# Side-chain swaps in a nanobody directed at the ADD domain of rat DNMT3L

The target was the ADD domain of DNA (cytosine-5)-methyltransferase 3-like (DNMT3L) from Rattus norvegicus.

Target sequence: EVNVNQRNIEDICLCCGSLQVYAQHPLFEGGICAPCKDKFLETLFLYDEDGHQSYCTICCSGHTLFICESPDCTRCYCFECVDILVGPGTSERINAMACWVCFLCLPFSRSGLLQRRKKWRHQLKAFHDREGA

The site centred on a target strand running from Thr64 to Ile67, flanked by His63 and Glu69. Nearby lay an acidic loop (Asp48, Glu49, Asp50), the helical residues Phe79, Ile94 and Asn95, and a loop from Met97 to Trp100. The binder was a 121-residue nanobody, and residues are numbered sequentially along each chain.

Starting binder sequence: QWQLVESGGGLVQAGGSLRLSCTASGFIFSIRTMGWYRQTAGNEREWVAWINSGGRTRYADSVKGRFTISRDNAKNTVYLQMNSLKPEDTAVYYCAAKSRIIINGNRFGYWGQGTPVTVSS

The two are predicted to dock like this:
């Protein structure tokens, strides 16, 4: 879905790999296409039974998801996104860790191709105010 | 080694109360979502309640208003206060530490041995 070897990651939808980028993804360097933007906004506040969000923070989908273990973080990330964007074998490495915290909670901003935006909390709020209701 | 040890089960008359405890070791308790499940003979385990690391709680509809889940991170312990018990609450109650992975909405966790609860009519 994502082929970053030959393209700027900002020109590719981080969620689905579409080249029809509508806006910048608010959390990570990369684009977001219009359908995925709508899905992102729709899923932003959905929580499962245990208080965690139901969909991958990057692609807004996912069938197998890691849950961030940082206190008060409710985000989760699918195996596919971590293996594609961070690198092959990442999901196995995360699964083997005693405690994993996610790419928004880590002290460093880059994990493979995944680069956290500066002031991502501000960018998320601005994105929500601009695009949502 | 992950270890979950339940206690507090027993026999109680309908309308009564019990408090279950589960003491955990072998993992970082304070960051882990903890929960209670129950199982009757011949049936699959049924979710009862969860409490996350921040103290937010969720309950199955069948126990809302009667059961309260809580945690004490200093003691590595999760509790289930069960009030207004009914015969249909009779089950083996299991403490669980939620898996770090969600699979198609299903969660797998580490489980204790269970503590039986019998509610007589």
């Amino acid at each position: 879905e994502v082929n970053v070897n030959q393209r700027n990651i900002e020109d590719i939808c981080l969620c689905c790999g579409s080249l029809q980028v509508y806006a910048q993804h608010p959390l990570f360097e990369g684009g977001i296409c219009a359908p995925c933007k709508d899905k992102f906004l729709e899923t932003l506040f959905l929580y499962d039974e245990d208080g965690h969000q139901s969909y991958c923070t990057i692609c807004c989908s996912g069938h197998t998801l890691f849950i961030c273990e940082s206190p008060d973080c409710t985000r989760c990330y699918c195996f596919e996104c971590v293996d594609i964007l961070v690198g092959p074998g990442t999901s196995e490495r995360i699964n083997a860790m005693a405690c994993w915290v996610c790419f928004l909670c880590l002290p460093f901003s880059r994990s493979g191709l995944l680069q956290r935006r500066k002031k991502w909390r501000h960018q998320l709020k601005a994105f929500h105010d601009r695009e949502g209701a | 080694q992950w270890q979950l040890v339940e206690s507090g089960g027993g026999l109680v008359q309908a309308g009564g109360s019990l408090r279950l405890s589960c003491t955990a070791s072998g993992f970082i308790f304070s960051i882990r979502t903890m929960g209670w499940y129950r199982q009757t003979a011949g049936n699959e385990r049924e979710w009862v309640a969860w409490i996350n690391s921040g103290g937010r709680t969720r309950y199955a509809d069948s126990v809302k208003g009667r059961f309260t889940i809580s945690r004490d991170n200093a003691k590595n312990t999760v509790y289930l206060q069960m009030n207004s018990l009914k015969p249909e609450d009779t089950a083996v109650y299991y403490c669980a530490a939620k898996s770090r992975i969600i699979i198609n909405g299903n969660r797998f966790g580490y489980w204790g041995q269970g503590t039986p609860v019998t509610v007589s009519s």

At the start, the binder's CDR3 ran along the target strand through backbone hydrogen bonds, while its basic side chains paired with target Asp48, Asp50 and Glu69. All structures and binding effects described here were predicted by computation, and none was measured. Each variant was made from, and compared with, the best design so far, called the template.

## I103T and N104V

When I103T and N104V were applied to CDR3, predicted binding went up. Ile103 had only grazed target His63 and Thr64, whereas Thr103 rested against both. Val104 kept the backbone hydrogen bond with His63 and replaced the side-chain hydrogen bond of Asn104 with packing. Elsewhere, binder Asn52 gained a hydrogen bond to target Asp72. A closer fit at this end of the strand may have helped, although neither swap was tested alone. Both were carried forward.

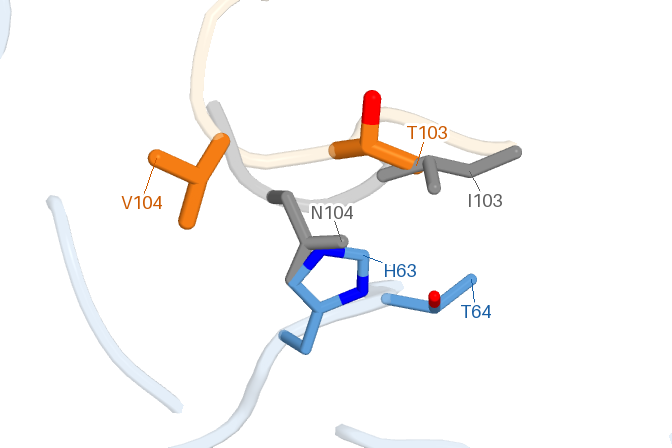
I103T and N104V beside target His63 and Thr64, with old side chains in gray, new ones in orange and target residues in blue. The close-ups each come from a single predicted structure, whose polar contacts are dashed; the text follows the consensus of the predictions, so the two can differ.

## I31V and W50K

I31V in CDR1 with W50K in CDR2 was predicted to disfavor binding. In the template, Ile31 lay against target Cys99, and Trp50 against target Asp50 and Gly51. The variant could not be placed reliably, so its contacts were unknown. Lysine might seem suited to an acidic loop, but it lacks the broad face of tryptophan, and valine shortens the reach of position 31. Either loss could have mattered, and the template was retained.

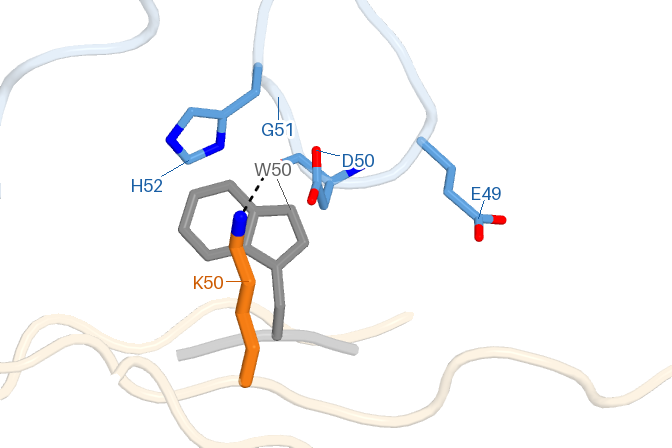
W50K with target Glu49, Asp50, Gly51 and His52.

## N52Y and R107G

Under N52Y in CDR2 and R107G in CDR3, predicted binding was far worse. Asn52 had hydrogen-bonded to target Asp72, while Arg107 had formed salt bridges with target Asp48 and Asp50 and a hydrogen bond to the Gln53 backbone. No dependable complex emerged. Removing a positive partner of the acidic loop was a plausible cause, though the bulkier Tyr52 may have contributed. Neither swap was kept.

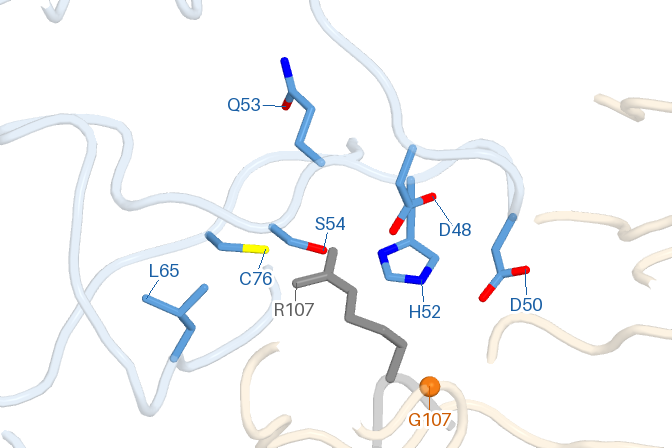
R107G with nearby target residues, including Asp48, Asp50 and Gln53.

## I31F and T103H

The binder with I31F and T103H was predicted to be a far weaker hit than the template. Rings replaced Ile31, which had touched target Cys99, and Thr103, which had touched target His63 and Thr64. Either ring may have crowded its site, but the variant's placement was too uncertain to show this. The pair was discarded.

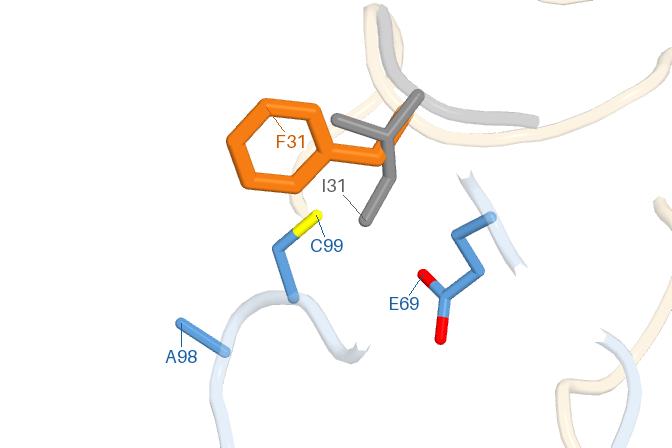
I31F with target Glu69, Ala98 and Cys99.

## R58G

R58G in CDR2 was expected to leave the strength of the complex about unchanged. Neither arginine nor glycine held a persistent target contact here. Binder Arg56 came to rest on target Asp72 as Asn52 lost its hydrogen bond there, and binder Val104 gained contact with target Gly62 while losing its backbone bond with His63. These shifts may have offset one another, and the swap was not adopted.

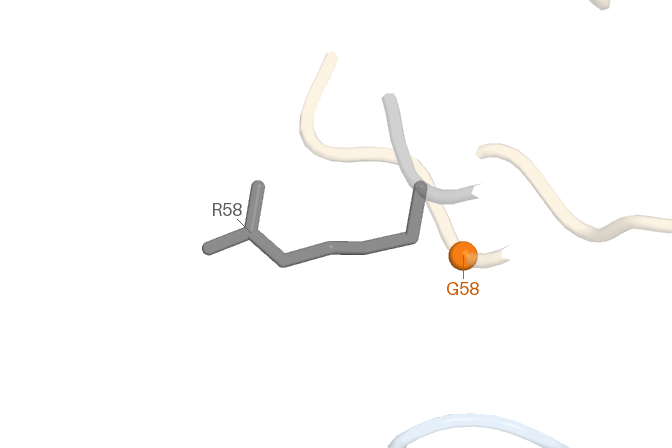
R58G, with no target residue close enough to be drawn.

## S53Y and V104L

When S53Y and V104L were introduced, predicted binding fell sharply. Ser53 in CDR2 had only brushed target Glu69 and Pro71, and Val104 had held target His63 through packing and a backbone hydrogen bond. The variant had no trustworthy bound arrangement. Tyrosine may have been too large for the space around serine, although its effect could not be separated from that of leucine. The template stood.

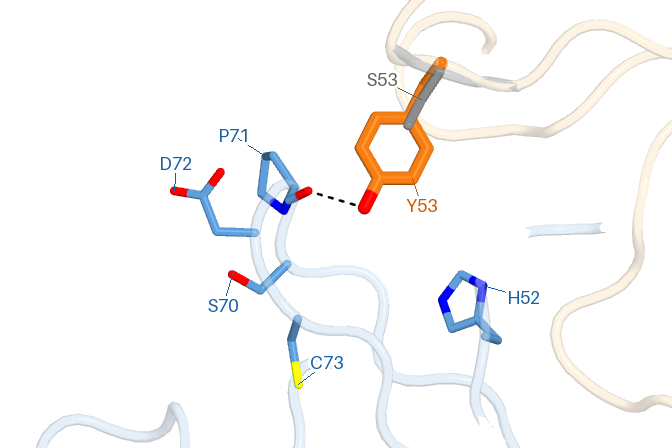
S53Y near target His52 and Ser70 to Cys73, with the old binder superimposed on the new model.

## T103F and V104S

T103F and V104S within CDR3 disfavored binding in the prediction. Phe103 touched target Thr64 but lacked threonine's contact with His63, while Ser104 preserved both the backbone bond and the packing with His63. Farther away, binder Trp47 lost contact with target Glu49, and Asn52 lost its bond to target Asp72. The large ring may have shifted the binder, but serine could have shared responsibility. Both swaps were dropped.

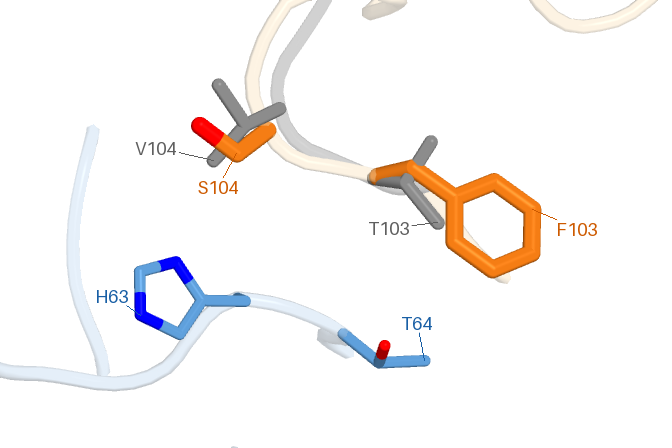
T103F and V104S with target His63 and Thr64.

## S53Y and V104N

Under S53Y and V104N, computed binding was far worse. The model was too uncertain to show what became of the light contacts of Ser53 with target Glu69 and Pro71, or the hold of Val104 on target His63. Asn104 had been compatible with a bound structure in the starting design, and both Tyr53 variants fared very poorly, so tyrosine was the likelier cause. The template was unchanged.

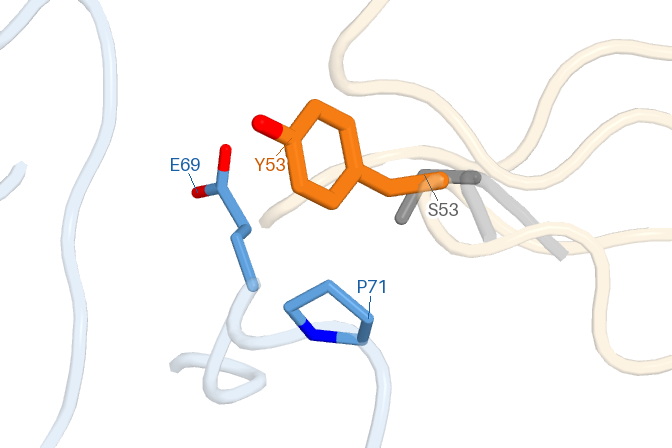
S53Y with target Glu69 and Pro71.

## R100F

The binder with R100F was a far weaker predicted hit than the template. Arg100 in CDR3 had formed a salt bridge with target Glu69 and hydrogen bonds to the backbones of Ile94, Asn95, Met97 and Ala98. It had also paired backbone to backbone with target Ile67 and lain against Phe66, Ile94 and Trp100. A phenyl ring offers neither charge nor hydrogen-bond donors, which probably explained why no credible complex was obtained. Arginine was retained.

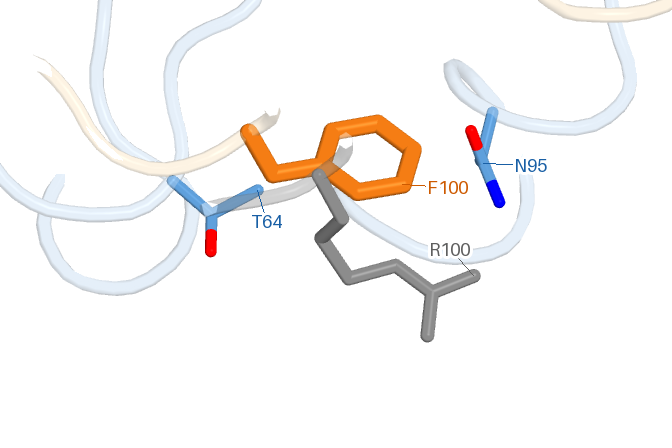
R100F near target Thr64 and Asn95, with the old binder superimposed on the new model.

## K98N

K98N in CDR3 was expected to strengthen the complex greatly. Lys98 had lain against target Asp50, His52 and Ile67, with a salt bridge to Asp50, whereas Asn98 made a hydrogen bond to Asp50. Binder Thr33 gained packing on Asp50 and a hydrogen bond to its backbone, and Ile31 reached target Glu69. The shorter, neutral side chain may have let CDR1 settle closer, outweighing the lost salt bridge. This variant became the template.

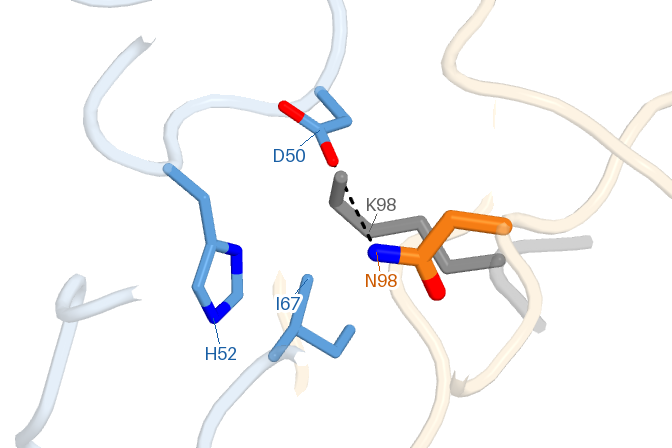
K98N with target Asp50, His52 and Ile67.

## I31D and F108Y

When I31D and F108Y were applied, predicted binding dropped steeply. Asp31 lost isoleucine's contact with target Cys99 and placed a negative charge close to Glu69. Tyr108 in CDR3 kept phenylalanine's contacts with target Glu49 and Asp50 and added a hydrogen bond to the Glu49 backbone. Binder Arg100 meanwhile lost packing against target Glu69 and Ile94. Charge repulsion seemed the most likely explanation, although Asp31 was not tested alone. Neither swap was kept.

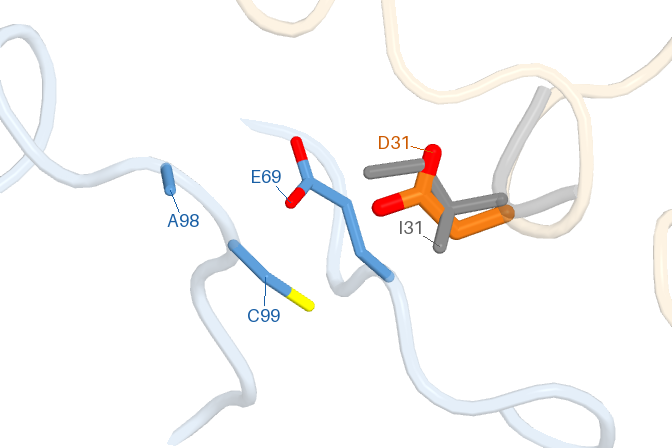
I31D with target Glu69, Ala98 and Cys99.

## R58G on the Asn98 template

R58G within CDR2 was now predicted to favor binding. Position 58 again had no lasting target contact before or after the swap. Framework Trp47 gained a hydrogen bond to the backbone of target Glu49, while binder Thr33 and Asn98 lost theirs to target Asp50. These contacts did not clearly explain the gain, but the earlier neutral result suggested that the effect depended on the surrounding sequence. Gly58 was carried forward.

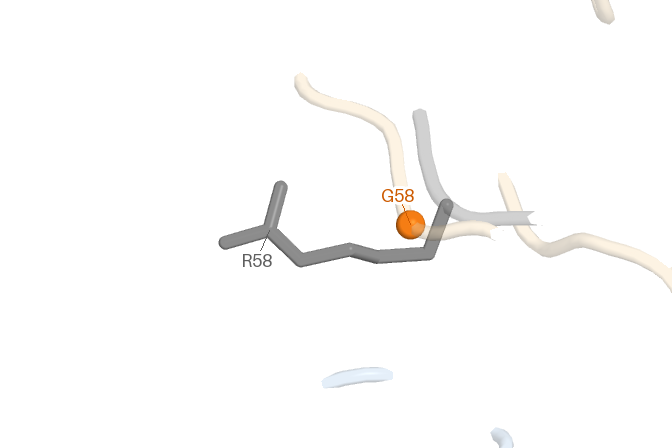
R58G, with no target residue near enough to appear.

## T103R

Under T103R, predicted binding was essentially unaffected. Threonine's packing against target His63 gave way to a hydrogen bond from arginine to Thr64. Binder Arg107 gained a bond to the target Ser54 backbone, and framework Tyr37 lost packing on target Glu49. Position 103 apparently had room for a long, flexible polar side chain, but the template kept threonine.

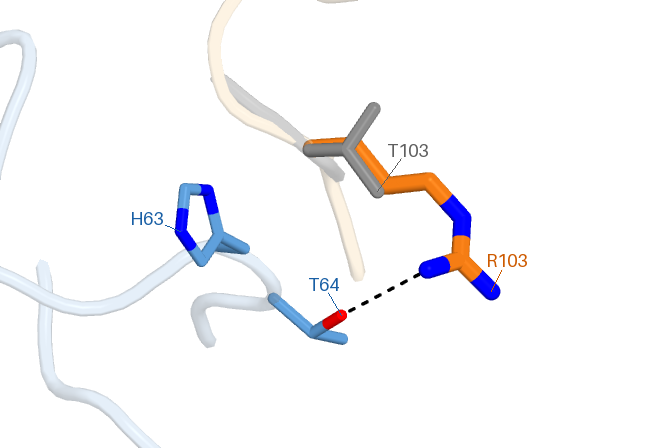
T103R with target His63 and Thr64.

## T103S

The binder with T103S was predicted to be a hit comparable to the template. Lacking threonine's methyl group, Ser103 only skimmed target His63, and Val104 lost its backbone bond to that residue. Binder Arg100 gained contact with target Cys99. Close packing at position 103 therefore seemed dispensable in this template, and the swap was not adopted.

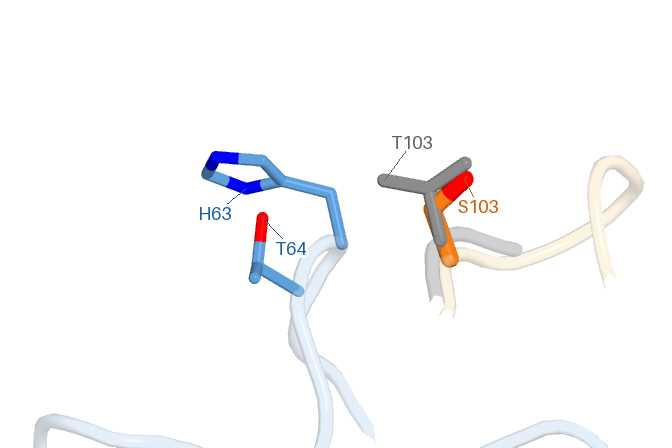
T103S with target His63 and Thr64.

## V104H

V104H was expected to leave the complex about as strong as before. Like valine, His104 touched target Tyr55 and made the backbone bond with His63. It added a hydrogen bond to Tyr55 and packing against Ser54, while binder Tyr37 lost packing on target Glu49. The cost of taking a polar ring out of water may have offset the new contacts. Valine stayed.

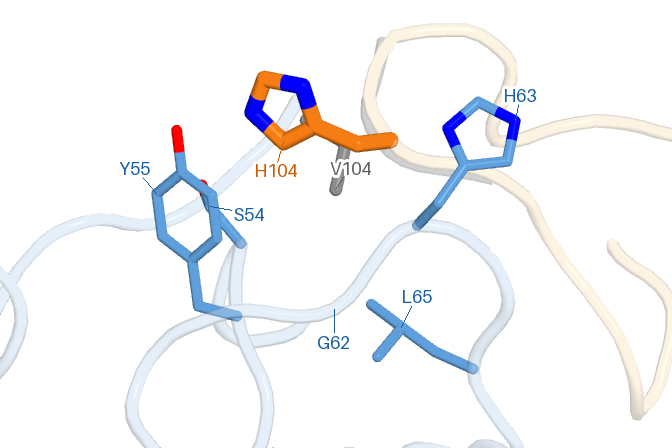
V104H with target Ser54, Tyr55, Gly62, His63 and Leu65.

## N98R and R100L

When N98R and R100L were made together, predicted binding went down. Asn98 had made only faint contacts, whereas Arg98 lay against target Asp50 and Ile67 and formed a salt bridge with Glu69. Leu100 lost the whole Arg100 network and merely grazed target Leu65. Binder Ile102 and Val104 formed new backbone bonds with target Thr64 and Gly62, suggesting that CDR3 had slipped along the strand. An arginine at 98 apparently could not stand in for the one at 100, and the template was retained.

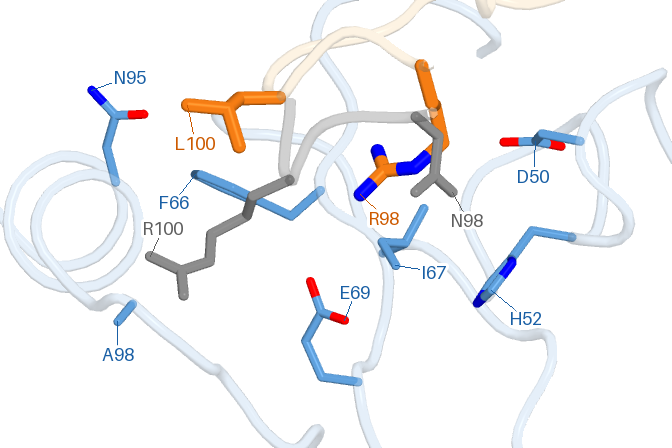
N98R and R100L with nearby target residues, including Asp50, Phe66, Ile67 and Glu69.

## W50H

W50H within CDR2 had a neutral influence on predicted binding. His50 preserved tryptophan's contacts with target Glu49, Asp50 and Gly51 and added a hydrogen bond to the Glu49 backbone. A smaller flat ring thus appeared sufficient to cover this part of the loop. The template kept Trp50.

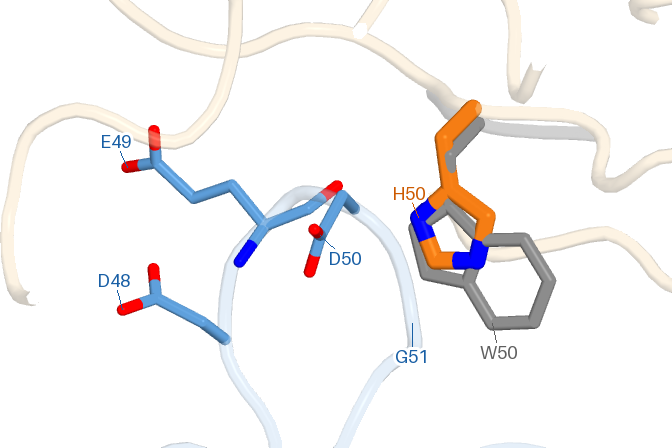
W50H with target Asp48, Glu49, Asp50 and Gly51.

## N98I and V104R

Under N98I and V104R, modelled binding stayed about level. Ile98 sat against target Asp50, His52 and Ile67, which asparagine had scarcely reached. Arg104 kept contact with target Tyr55 and added a hydrogen bond to it, but lost the backbone bond with His63. Binder Arg32 also lost its salt bridge with target Glu69. Gains and losses may have balanced, and neither swap was carried forward.

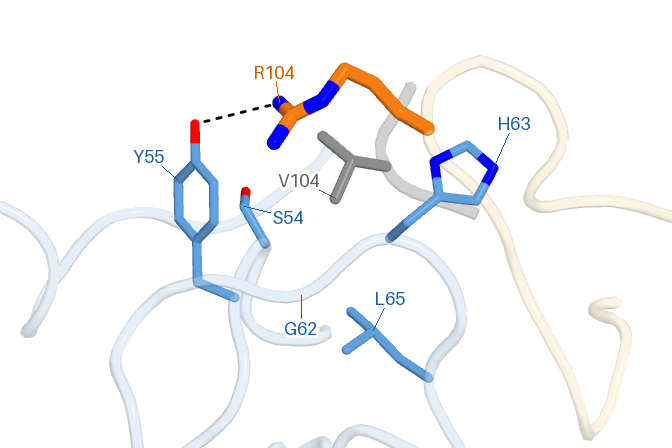
V104R with target Ser54, Tyr55, Gly62, His63 and Leu65.

## The design with R58G, K98N, I103T and N104V

The best design overall carried R58G, K98N, I103T and N104V. Its predicted binding was far better than that of the starting nanobody, and its interface was modelled with confidence.

Final binder sequence: QWQLVESGGGLVQAGGSLRLSCTASGFIFSIRTMGWYRQTAGNEREWVAWINSGGRTGYADSVKGRFTISRDNAKNTVYLQMNSLKPEDTAVYYCAANSRIITVGNRFGYWGQGTPVTVSS

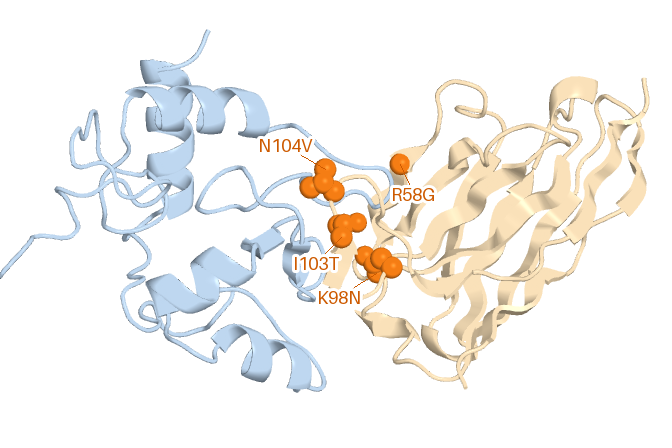
The whole final complex, with the target in pale blue, the binder in pale orange and side chains that differ from the start as orange spheres.

The predictions favored a CDR3 paired along the target strand and anchored by Arg100, whose side chain engaged target Glu69 and the backbone of Ile94, Asn95, Met97 and Ala98. Beside it, the nonpolar Ile101 and Ile102, which were never varied, covered target Leu65, Phe66, Ile67 and Phe79. The target's acidic loop was met by the positive charge of binder Arg107 and the rings of Tyr37, Trp47, Trp50 and Phe108, with histidine serving about as well at 50.

More positive charge near that loop was not automatically favored, since neutral asparagine did far better than lysine at binder position 98. Glycine at 58 helped only once Asn98 was present. Positions 103 and 104 were more permissive, accepting threonine, serine or arginine at the former and valine or histidine at the latter.

The predictions argued most directly against replacing Arg100 with a nonpolar residue. With less certainty, because these swaps came in pairs, they also argued against removing Arg107, replacing Ile31 (especially with an acid beside target Glu69), and placing lysine at 50, tyrosine at 53 or an aromatic ring at 103.